Side-chain replacements in a nanobody against ribosomal protein uS15

A helical protein surface poses a mixed chemical problem: a binder must cover its nonpolar side chains while compensating nearby polar groups for the water they lose. The target here, small ribosomal subunit protein uS15 from Thermomicrobium roseum, presented such a surface, with leucine and isoleucine lying among glutamate, glutamine and histidine. All structures and binding effects described here were computed, not measured.

Target sequence: MALYKAQKAAIIEQFRQHENDTGSTEVQVALLTERINILTEHLREHKHDYHSRRGLMKLVGQRRRLLRYLKRTDAQRYQALIQRLGLRG

Starting nanobody (VHH) sequence: QWQLVESGGGLVQAGGSLRLSCTASGFSIRSYIMGWYRQTAGNEREWVALILVSGITLYADSVKGRFTISRDNAKNTVYLQMNSLKPEDTAVYYCTALGIRSPYDYGDAYWGQGTPVTVSS

Modelled complex:
Amino acid sequence: MALYKAQKAAIIEQFRQHENDTGSTEVQVALLTERINILTEHLREHKHDYHSRRGLMKLVGQRRRLLRYLKRTDAQRYQALIQRLGLRG
Amino acid sequence: QWQLVESGGGLVQAGGSLRLSCTASGFSIRSYIMGWYRQTAGNEREWVALILVSGITLYADSVKGRFTISRDNAKNTVYLQMNSLKPEDTAVYYCTALGIRSPYDYGDAYWGQGTPVTVSS
């Protein structure tokens, strides 16, 4: 099994809302957050990588939109998610 | 040349503890998801634990409460503390590292050679 698939599956399993959930808001936010964190650490050492910086800004915007949606539709799930991911509450 | 080198495996009685270490060379683990997998004879590798770049830890249900993954970016090393070991924890344990190639794509994973752990009754 390819490692990226296994690690993605582990994240999906830990954040899924039900057995068939591979795309819920929580799963999408969790996957985005890890990619954002990797890019953030990368850019601390590679500050002139403008491609990655643009990608980071896009991913942060995408996560913000999903979090706003979750907060509007289910505040308890939103609070649990941000606490679990260590995001701003 | 990049590599991951595991150490700390061995033979231990049920109920005992082991601490596995995995040291990277040739790259910095700071921007990598780090993890442990294990494999028993005749089976596919199974996920044990992951530690995200943020420091968030994820565990398989079979090891929750007994195993702790941690990372020391300054030493370029990841650890797996295994407590309350059971015979079913017997496996070859593999360290792995995954980073991204681009904002939207993961690169190839790095894998260690594995360290065998045997838990006897």
């Amino acid at each position: 099994m390819a490692l990226y698939k296994a690690q993605k599956a582990a994240i999906i399993e830990q954040f899924r809302q039900h057995e068939n959930d591979t795309g819920s808001t929580e799963v999408q936010v969790a996957l985005l957050t890890e990619r954002i964190n990797i890019l953030t650490e990368h850019l601390r050492e590679h500050k002139h990588d403008y491609h990655s910086r643009r990608g980071l800004m896009k991913l942060v915007g995408q996560r913000r939109r999903l979090l706003r949606y979750l907060k509007r539709t289910d505040a308890q799930r939103y609070q649990a998610l941000i606490q679990r991911l260590g995001l701003r509450g | 040349q990049w590599q991951l080198v595991e150490s700390g495996g061995g033979l231990v009685q049920a109920g005992g503890s082991l601490r596995l270490s995995c040291t990277a060379s040739g790259f910095s683990i700071r921007s990598y998801i780090m993890g442990w997998y294990r494999q028993t004879a005749g089976n596919e590798r199974e996920w044990v634990a992951l530690i995200l770049v943020s420091g968030i830890t994820l565990y398989a249900d079979s090891v929750k409460g007994r195993f702790t993954i941690s990372r020391d970016n300054a030493k370029n090393t990841v650890y797996l503390q295994m407590n309350s070991l059971k015979p079913e924890d017997t496996a070859v344990y593999y360290c792995t590292a995954l980073g991204i190639r681009s904002p939207y794509d993961y690169g190839d994973a790095y894998w260690g050679q594995g360290t065998p752990v045997t838990v006897s009754s």

Residues were numbered sequentially along each chain, without an antibody numbering scheme. Each design was compared with the parent sequence, the best obtained up to that point.

Design 1. Val53Arg replaced a CDR2 valine that lay against target Asn37 and Ile38 and hydrogen-bonded through its backbone to target Glu34. Put simply, the replacement was predicted to make the binder stick less tightly. No reliable bound structure emerged, but a long, charged side chain may have suited this spot less well than compact valine.

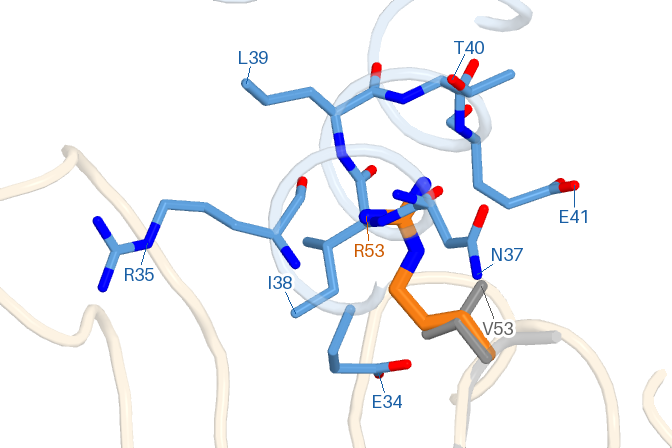
Val53Arg, superimposed on the parent's pose near target Glu34, Asn37, Ile38 and Glu41, with the old side chain gray, the new one orange and target residues blue. Throughout, dashed lines are the polar contacts of just the one model drawn; the text counts only contacts that most of the models share.

Design 2. Ser31Tyr changed a CDR1 serine that touched target Glu41. With this replacement, the modelled complex seemed far more loosely bound. Its geometry was uncertain, although the ring plausibly needed more room than the target helix allowed.

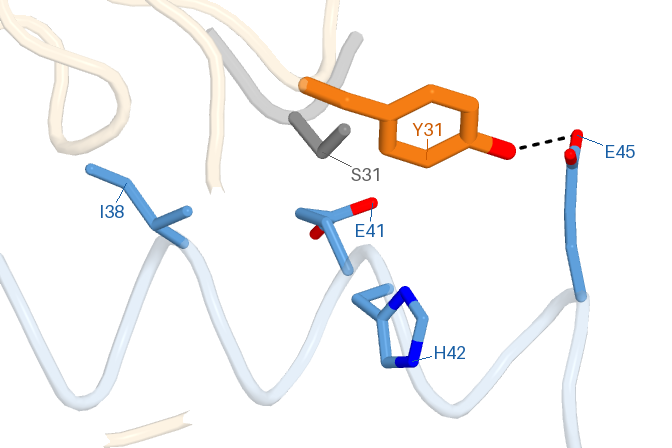
Ser31Tyr beside target Ile38, Glu41, His42 and Glu45.

Design 3. Ile33Thr and Leu52Tyr were made together. In CDR1, Ile33 had contacted target Gln7, Glu34 and Ile38, while Leu52 in CDR2 had met the same glutamate. The variant behaved in the prediction as a severely compromised binder. It could not be placed reliably, and the two effects could not be separated.

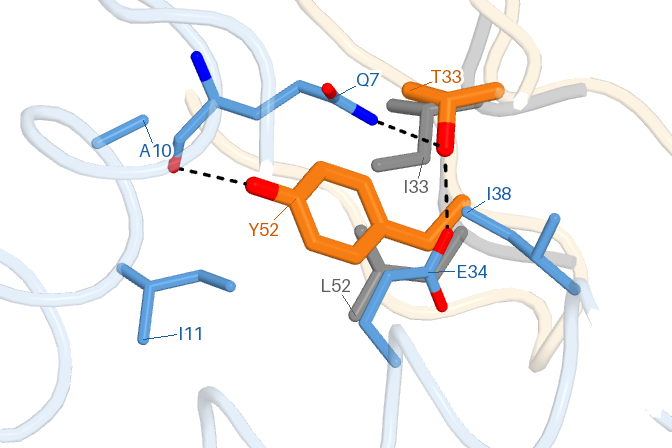
Ile33Thr and Leu52Tyr near target Gln7, Glu34 and Ile38.

Design 4. Leu52Ser alone replaced the leucine lying against target Glu34. Put simply, it was predicted to make the binder stick more tightly, and it entered the parent sequence. The serine hydrogen-bonded to Glu34 and touched target Gln7, suggesting that a small hydroxyl-bearing residue suited the carboxylate better than a hydrocarbon did. Among other shifts, binder Tyr37 gained a hydrogen bond to the backbone of target Met1, while binder Ile33 and Ile100 lost contact with target Ile38.

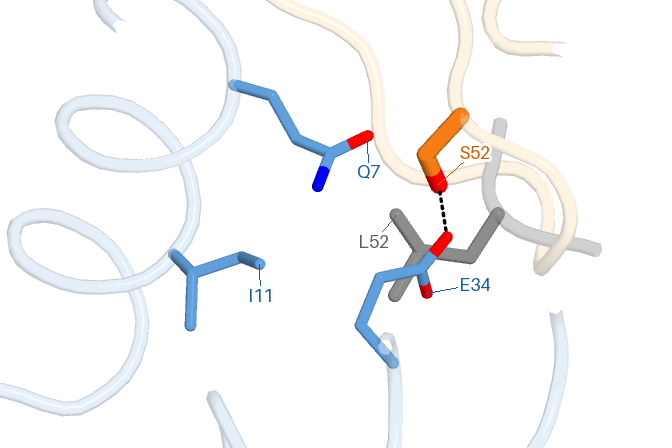
Leu52Ser with target Gln7, Ile11 and Glu34.

Design 5. Leu98Trp enlarged a CDR3 residue that rested on target Leu3 and Tyr4. With tryptophan there, the computed complex seemed much more loosely bound. The new contacts could not be established; perhaps the rigid indole did not fit the space that leucine had filled.

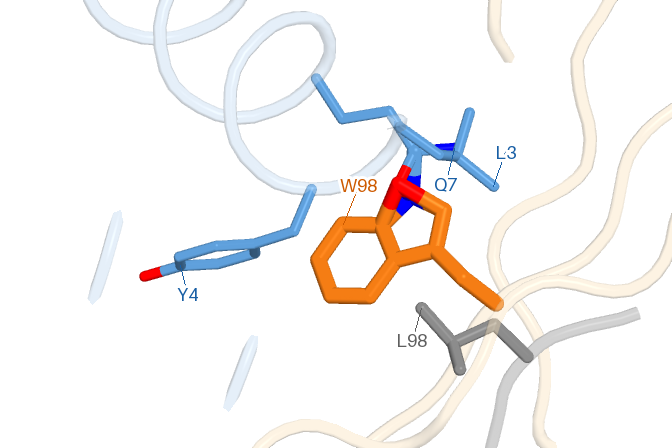
Leu98Trp beside target Leu3, Tyr4 and Gln7.

Design 6. Met34Leu in CDR1 accompanied Ser102Gly in CDR3. The original residues had only grazed target Leu3 and His51, respectively. The variant behaved as an improved binder in the calculation, and both replacements were carried forward. Binder Leu34 still just brushed target Leu3, and Gly102 scarcely reached target Ser52. These contacts did not explain the gain, and neither replacement could be credited alone.

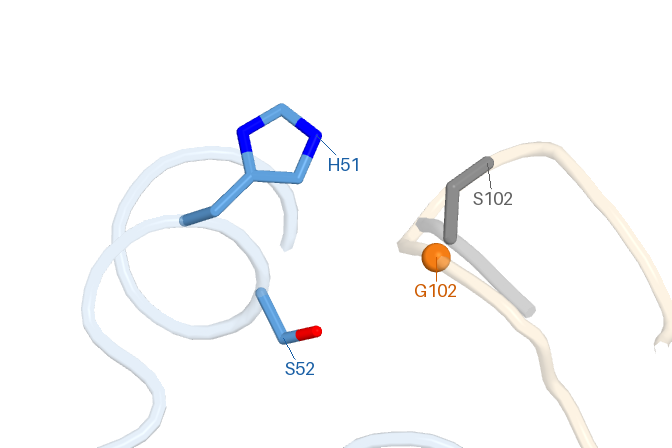
Ser102Gly near target His51 and Ser52.

Design 7. Leu50Val shortened a CDR2 side chain that contacted target Ala6 and Gln7. Put simply, it made the modelled binder stick more tightly, and it was retained. Valine kept both contacts and added target Leu3, while binder Ser52 settled against target Glu34 and binder Ile56 reached target Ile11 and Gln14. The smaller residue probably let CDR2 sit closer to the helices.

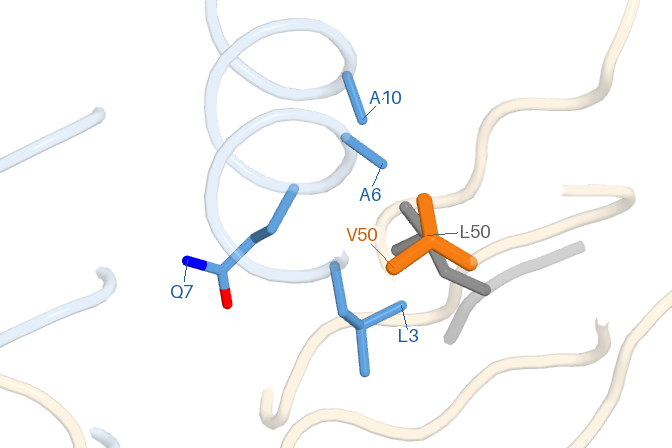
Leu50Val among target Leu3, Ala6, Gln7 and Ala10.

Design 8. Gly102Leu added a side chain where CDR3 had made only glancing contact with target Arg35 and Ser52. With leucine, the predicted complex seemed far more loosely bound. The new residue found no consistent partner, and neighbouring Pro103 lost contact with target Leu39. The loop may have needed a small residue here to hold its shape.

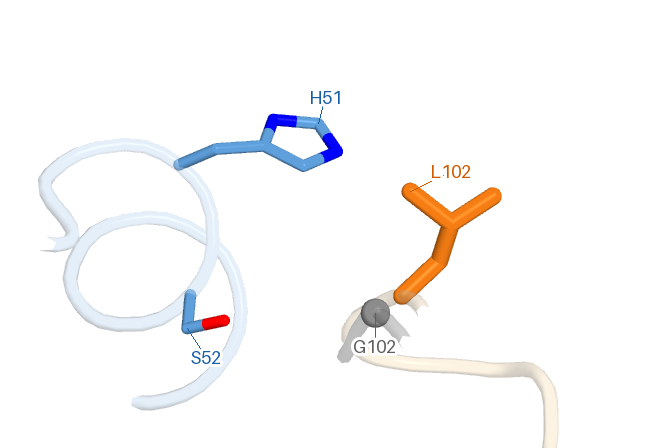
Gly102Leu near target His51 and Ser52.

Design 9. Ser52Arg was combined with Leu98Val. The binder's serine had touched target Gln7 and hydrogen-bonded to Glu34, and its leucine had covered target Leu3 and Tyr4. The variant was computed to be a badly compromised binder, with no dependable bound arrangement. Crowding at position 52, reduced packing at position 98, or both could have been responsible.

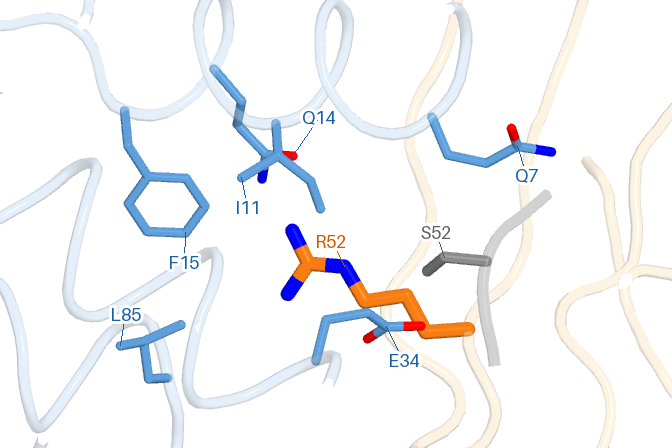
Ser52Arg amid target Gln7, Ile11, Gln14 and Glu34.

Design 10. Tyr106Ala replaced a CDR3 tyrosine that lay against target Tyr4 and Arg35 and hydrogen-bonded to target Gln7. Put simply, the binder was now expected to stick less tightly. Alanine kept only the Tyr4 contact, presumably because a methyl group could not span the surface that the ring had covered.

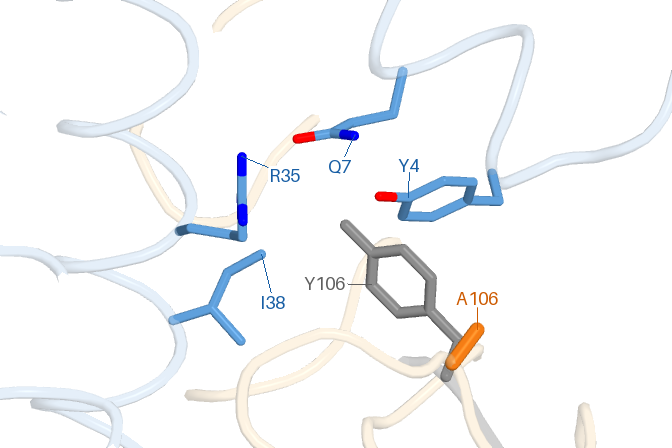
Tyr106Ala with target Tyr4, Gln7, Arg35 and Ile38.

Design 11. Ile33Thr was paired with Ile100Tyr in CDR3. Ile33 had contacted target Leu3, Gln7 and Ile38, and Ile100 target Leu39 and His42. With both replacements, the modelled complex seemed about as tightly bound, and the parent sequence stood. Thr33 lost Ile38 but hydrogen-bonded to Gln7; Tyr100 kept the old contacts, reached Ile38 and hydrogen-bonded to target Ser52. The new bonds may merely have repaid the cost of burying polar groups.

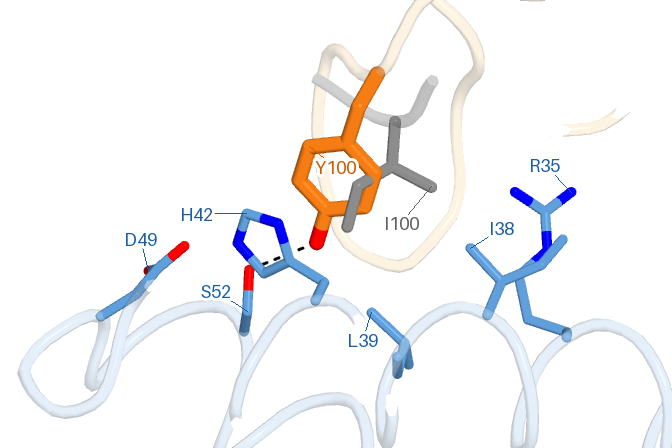
Ile100Tyr among target Ile38, Leu39, His42 and Ser52.

Design 12. Val53Arg was tried in the updated parent sequence, where valine still met target Glu34, Asn37 and Ile38. The variant behaved in the prediction as a compromised binder. Arginine preserved those contacts and formed a salt bridge with target Glu41, but binder Ser52 lost its packing and hydrogen bond with Glu34, and binder Ser31 left target His42. The added ion pair apparently did not offset the disturbance.

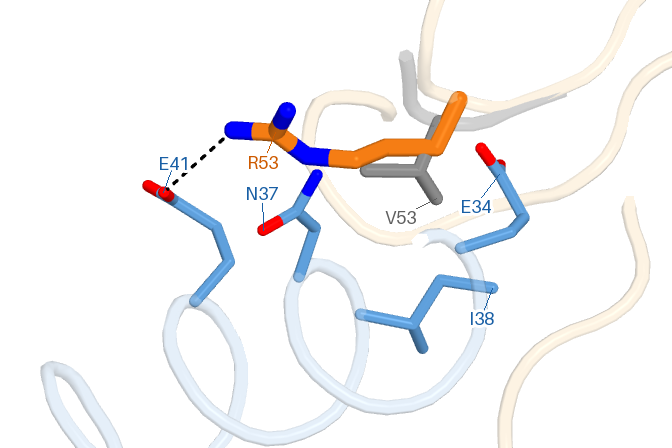
Val53Arg with target Glu34, Asn37, Ile38 and Glu41.

Design 13. Leu58Lys changed a CDR2 leucine that covered target Ala9 and Ala10. Put simply, it was predicted to make the binder stick far less tightly. No trustworthy structure resulted, but two alanine methyl groups would probably have offered a charged amine little compensation for lost water.

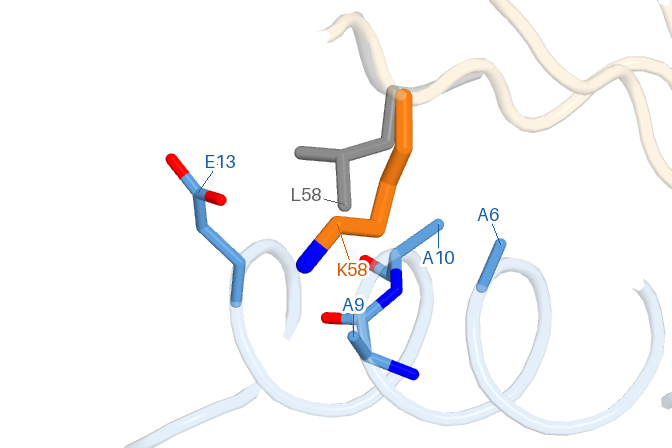
Leu58Lys, superimposed on the parent's pose near target Ala6, Ala9, Ala10 and Glu13.

Design 14. Val53His placed an imidazole where valine had touched target Asn37 and Ile38. With histidine, the computed complex seemed more loosely bound. It kept those contacts and the backbone hydrogen bond to target Glu34, and also reached target Glu41, yet binder Ser52 no longer packed against Glu34. As with arginine, a larger residue appeared to unsettle its neighbour.

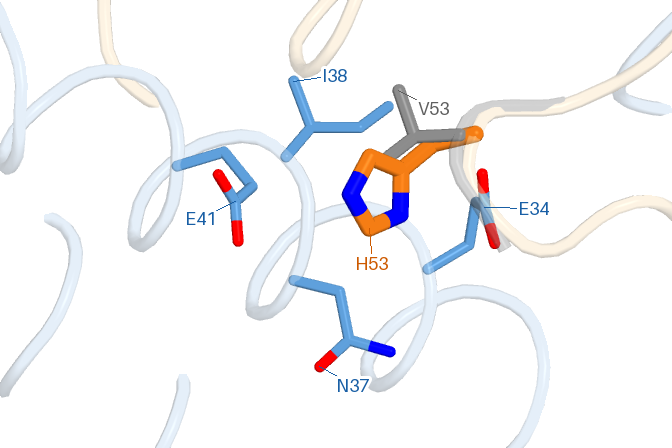
Val53His with target Glu34, Asn37, Ile38 and Glu41.

Design 15. Gly35Lys replaced a CDR1 glycine that lay just within reach of target Leu3. The variant behaved as a severely compromised binder in the calculation. Its placement was unresolved; a long, charged side chain may have found neither room nor a partner beside that leucine.

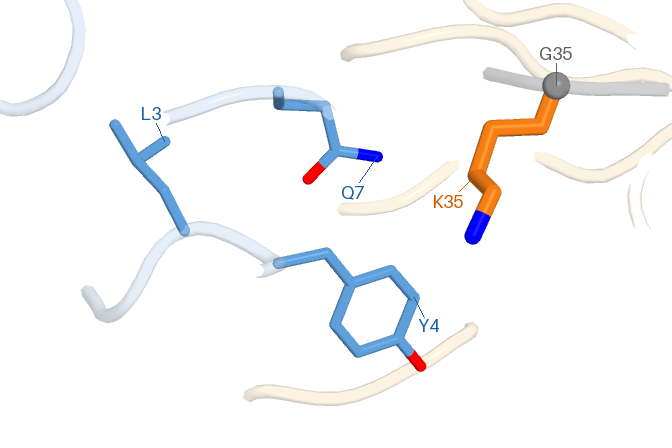
Gly35Lys beside target Leu3, Tyr4 and Gln7.

Design 16. Tyr106Gln put an amide in place of the phenol that had contacted target Tyr4, Gln7 and Arg35. Put simply, it made the modelled binder stick less tightly. Like alanine, glutamine retained only Tyr4, suggesting that a flexible polar group could not substitute for the ring.

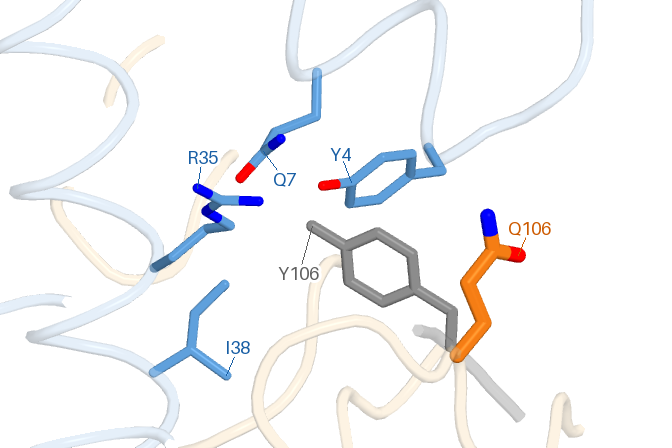
Tyr106Gln with target Tyr4, Gln7, Arg35 and Ile38.

Design 17. Tyr106Trp replaced the same tyrosine, including the hydrogen-bond partner it offered target Gln7. With tryptophan, the predicted complex seemed about as tightly bound, and the parent sequence was kept. The indole lay against target Tyr4 and Ile38, and the backbone of binder Pro103 hydrogen-bonded to target Arg35. Aromatic surface therefore seemed more important than the particular bond to Gln7.

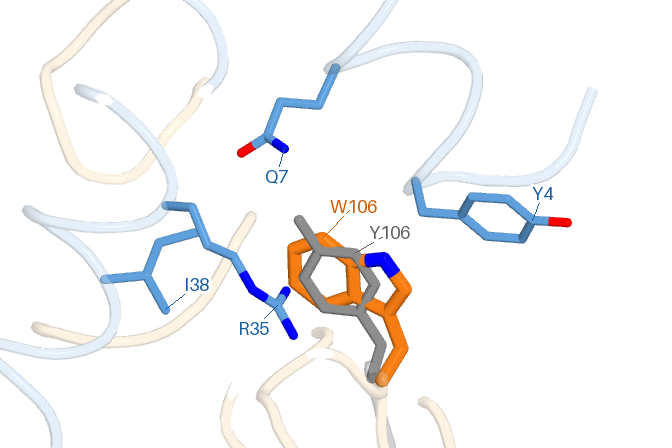
Tyr106Trp with target Tyr4, Gln7, Arg35 and Ile38.

Design 18. Ile56Ser and Ile100Asn replaced two isoleucines, the first touching target Ala10, Ile11 and Gln14, the second target Leu39 and His42. The variant was computed to be a greatly compromised binder and could not be positioned with confidence. Loss of nonpolar packing was a likely cause, although each replacement's share remained unknown.

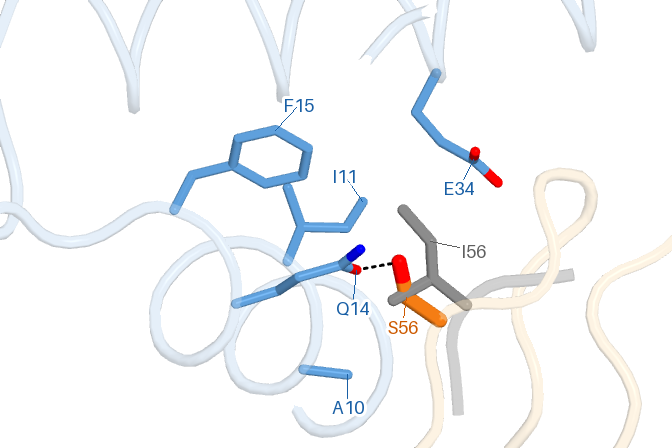
Ile56Ser near target Ala10, Ile11, Gln14 and Phe15.

The best sequence overall was that of design 7, carrying Met34Leu, Leu50Val, Leu52Ser and Ser102Gly. It was predicted to bind far better than the starting nanobody, and its interface was modelled with confidence.

Final sequence: QWQLVESGGGLVQAGGSLRLSCTASGFSIRSYILGWYRQTAGNEREWVAVISVSGITLYADSVKGRFTISRDNAKNTVYLQMNSLKPEDTAVYYCTALGIRGPYDYGDAYWGQGTPVTVSS

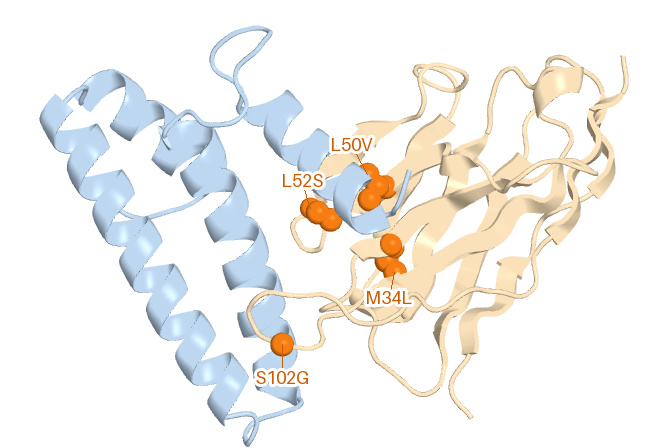
The final complex, with the target pale blue, the binder pale orange and side chains differing from the start shown as orange spheres.

Taken together, the predictions favored nonpolar binder residues of moderate size along the target's first helix: Val50 and Leu98 around target Leu3, and Ile56 and Leu58 around target Ala10. Framework Tyr37 and Trp47 held the target's amino terminus. Target Glu34 was best served by small polar partners, taking hydrogen bonds from binder Ser52 and Ser54 and from the backbone of compact Val53. In CDR3, Ile100, Pro103 and Tyr104 covered the patch around target Leu39 and Leu59, and position 106 called for an aromatic ring, either tyrosine or tryptophan.

The predictions disfavored large side chains at binder positions 31, 35, 53 and 102, tryptophan at 98, lysine at 58, and making 56 and 100 both small and polar. Additional contacts, even a salt bridge, brought no predicted benefit when the fit around target Glu34 was disturbed.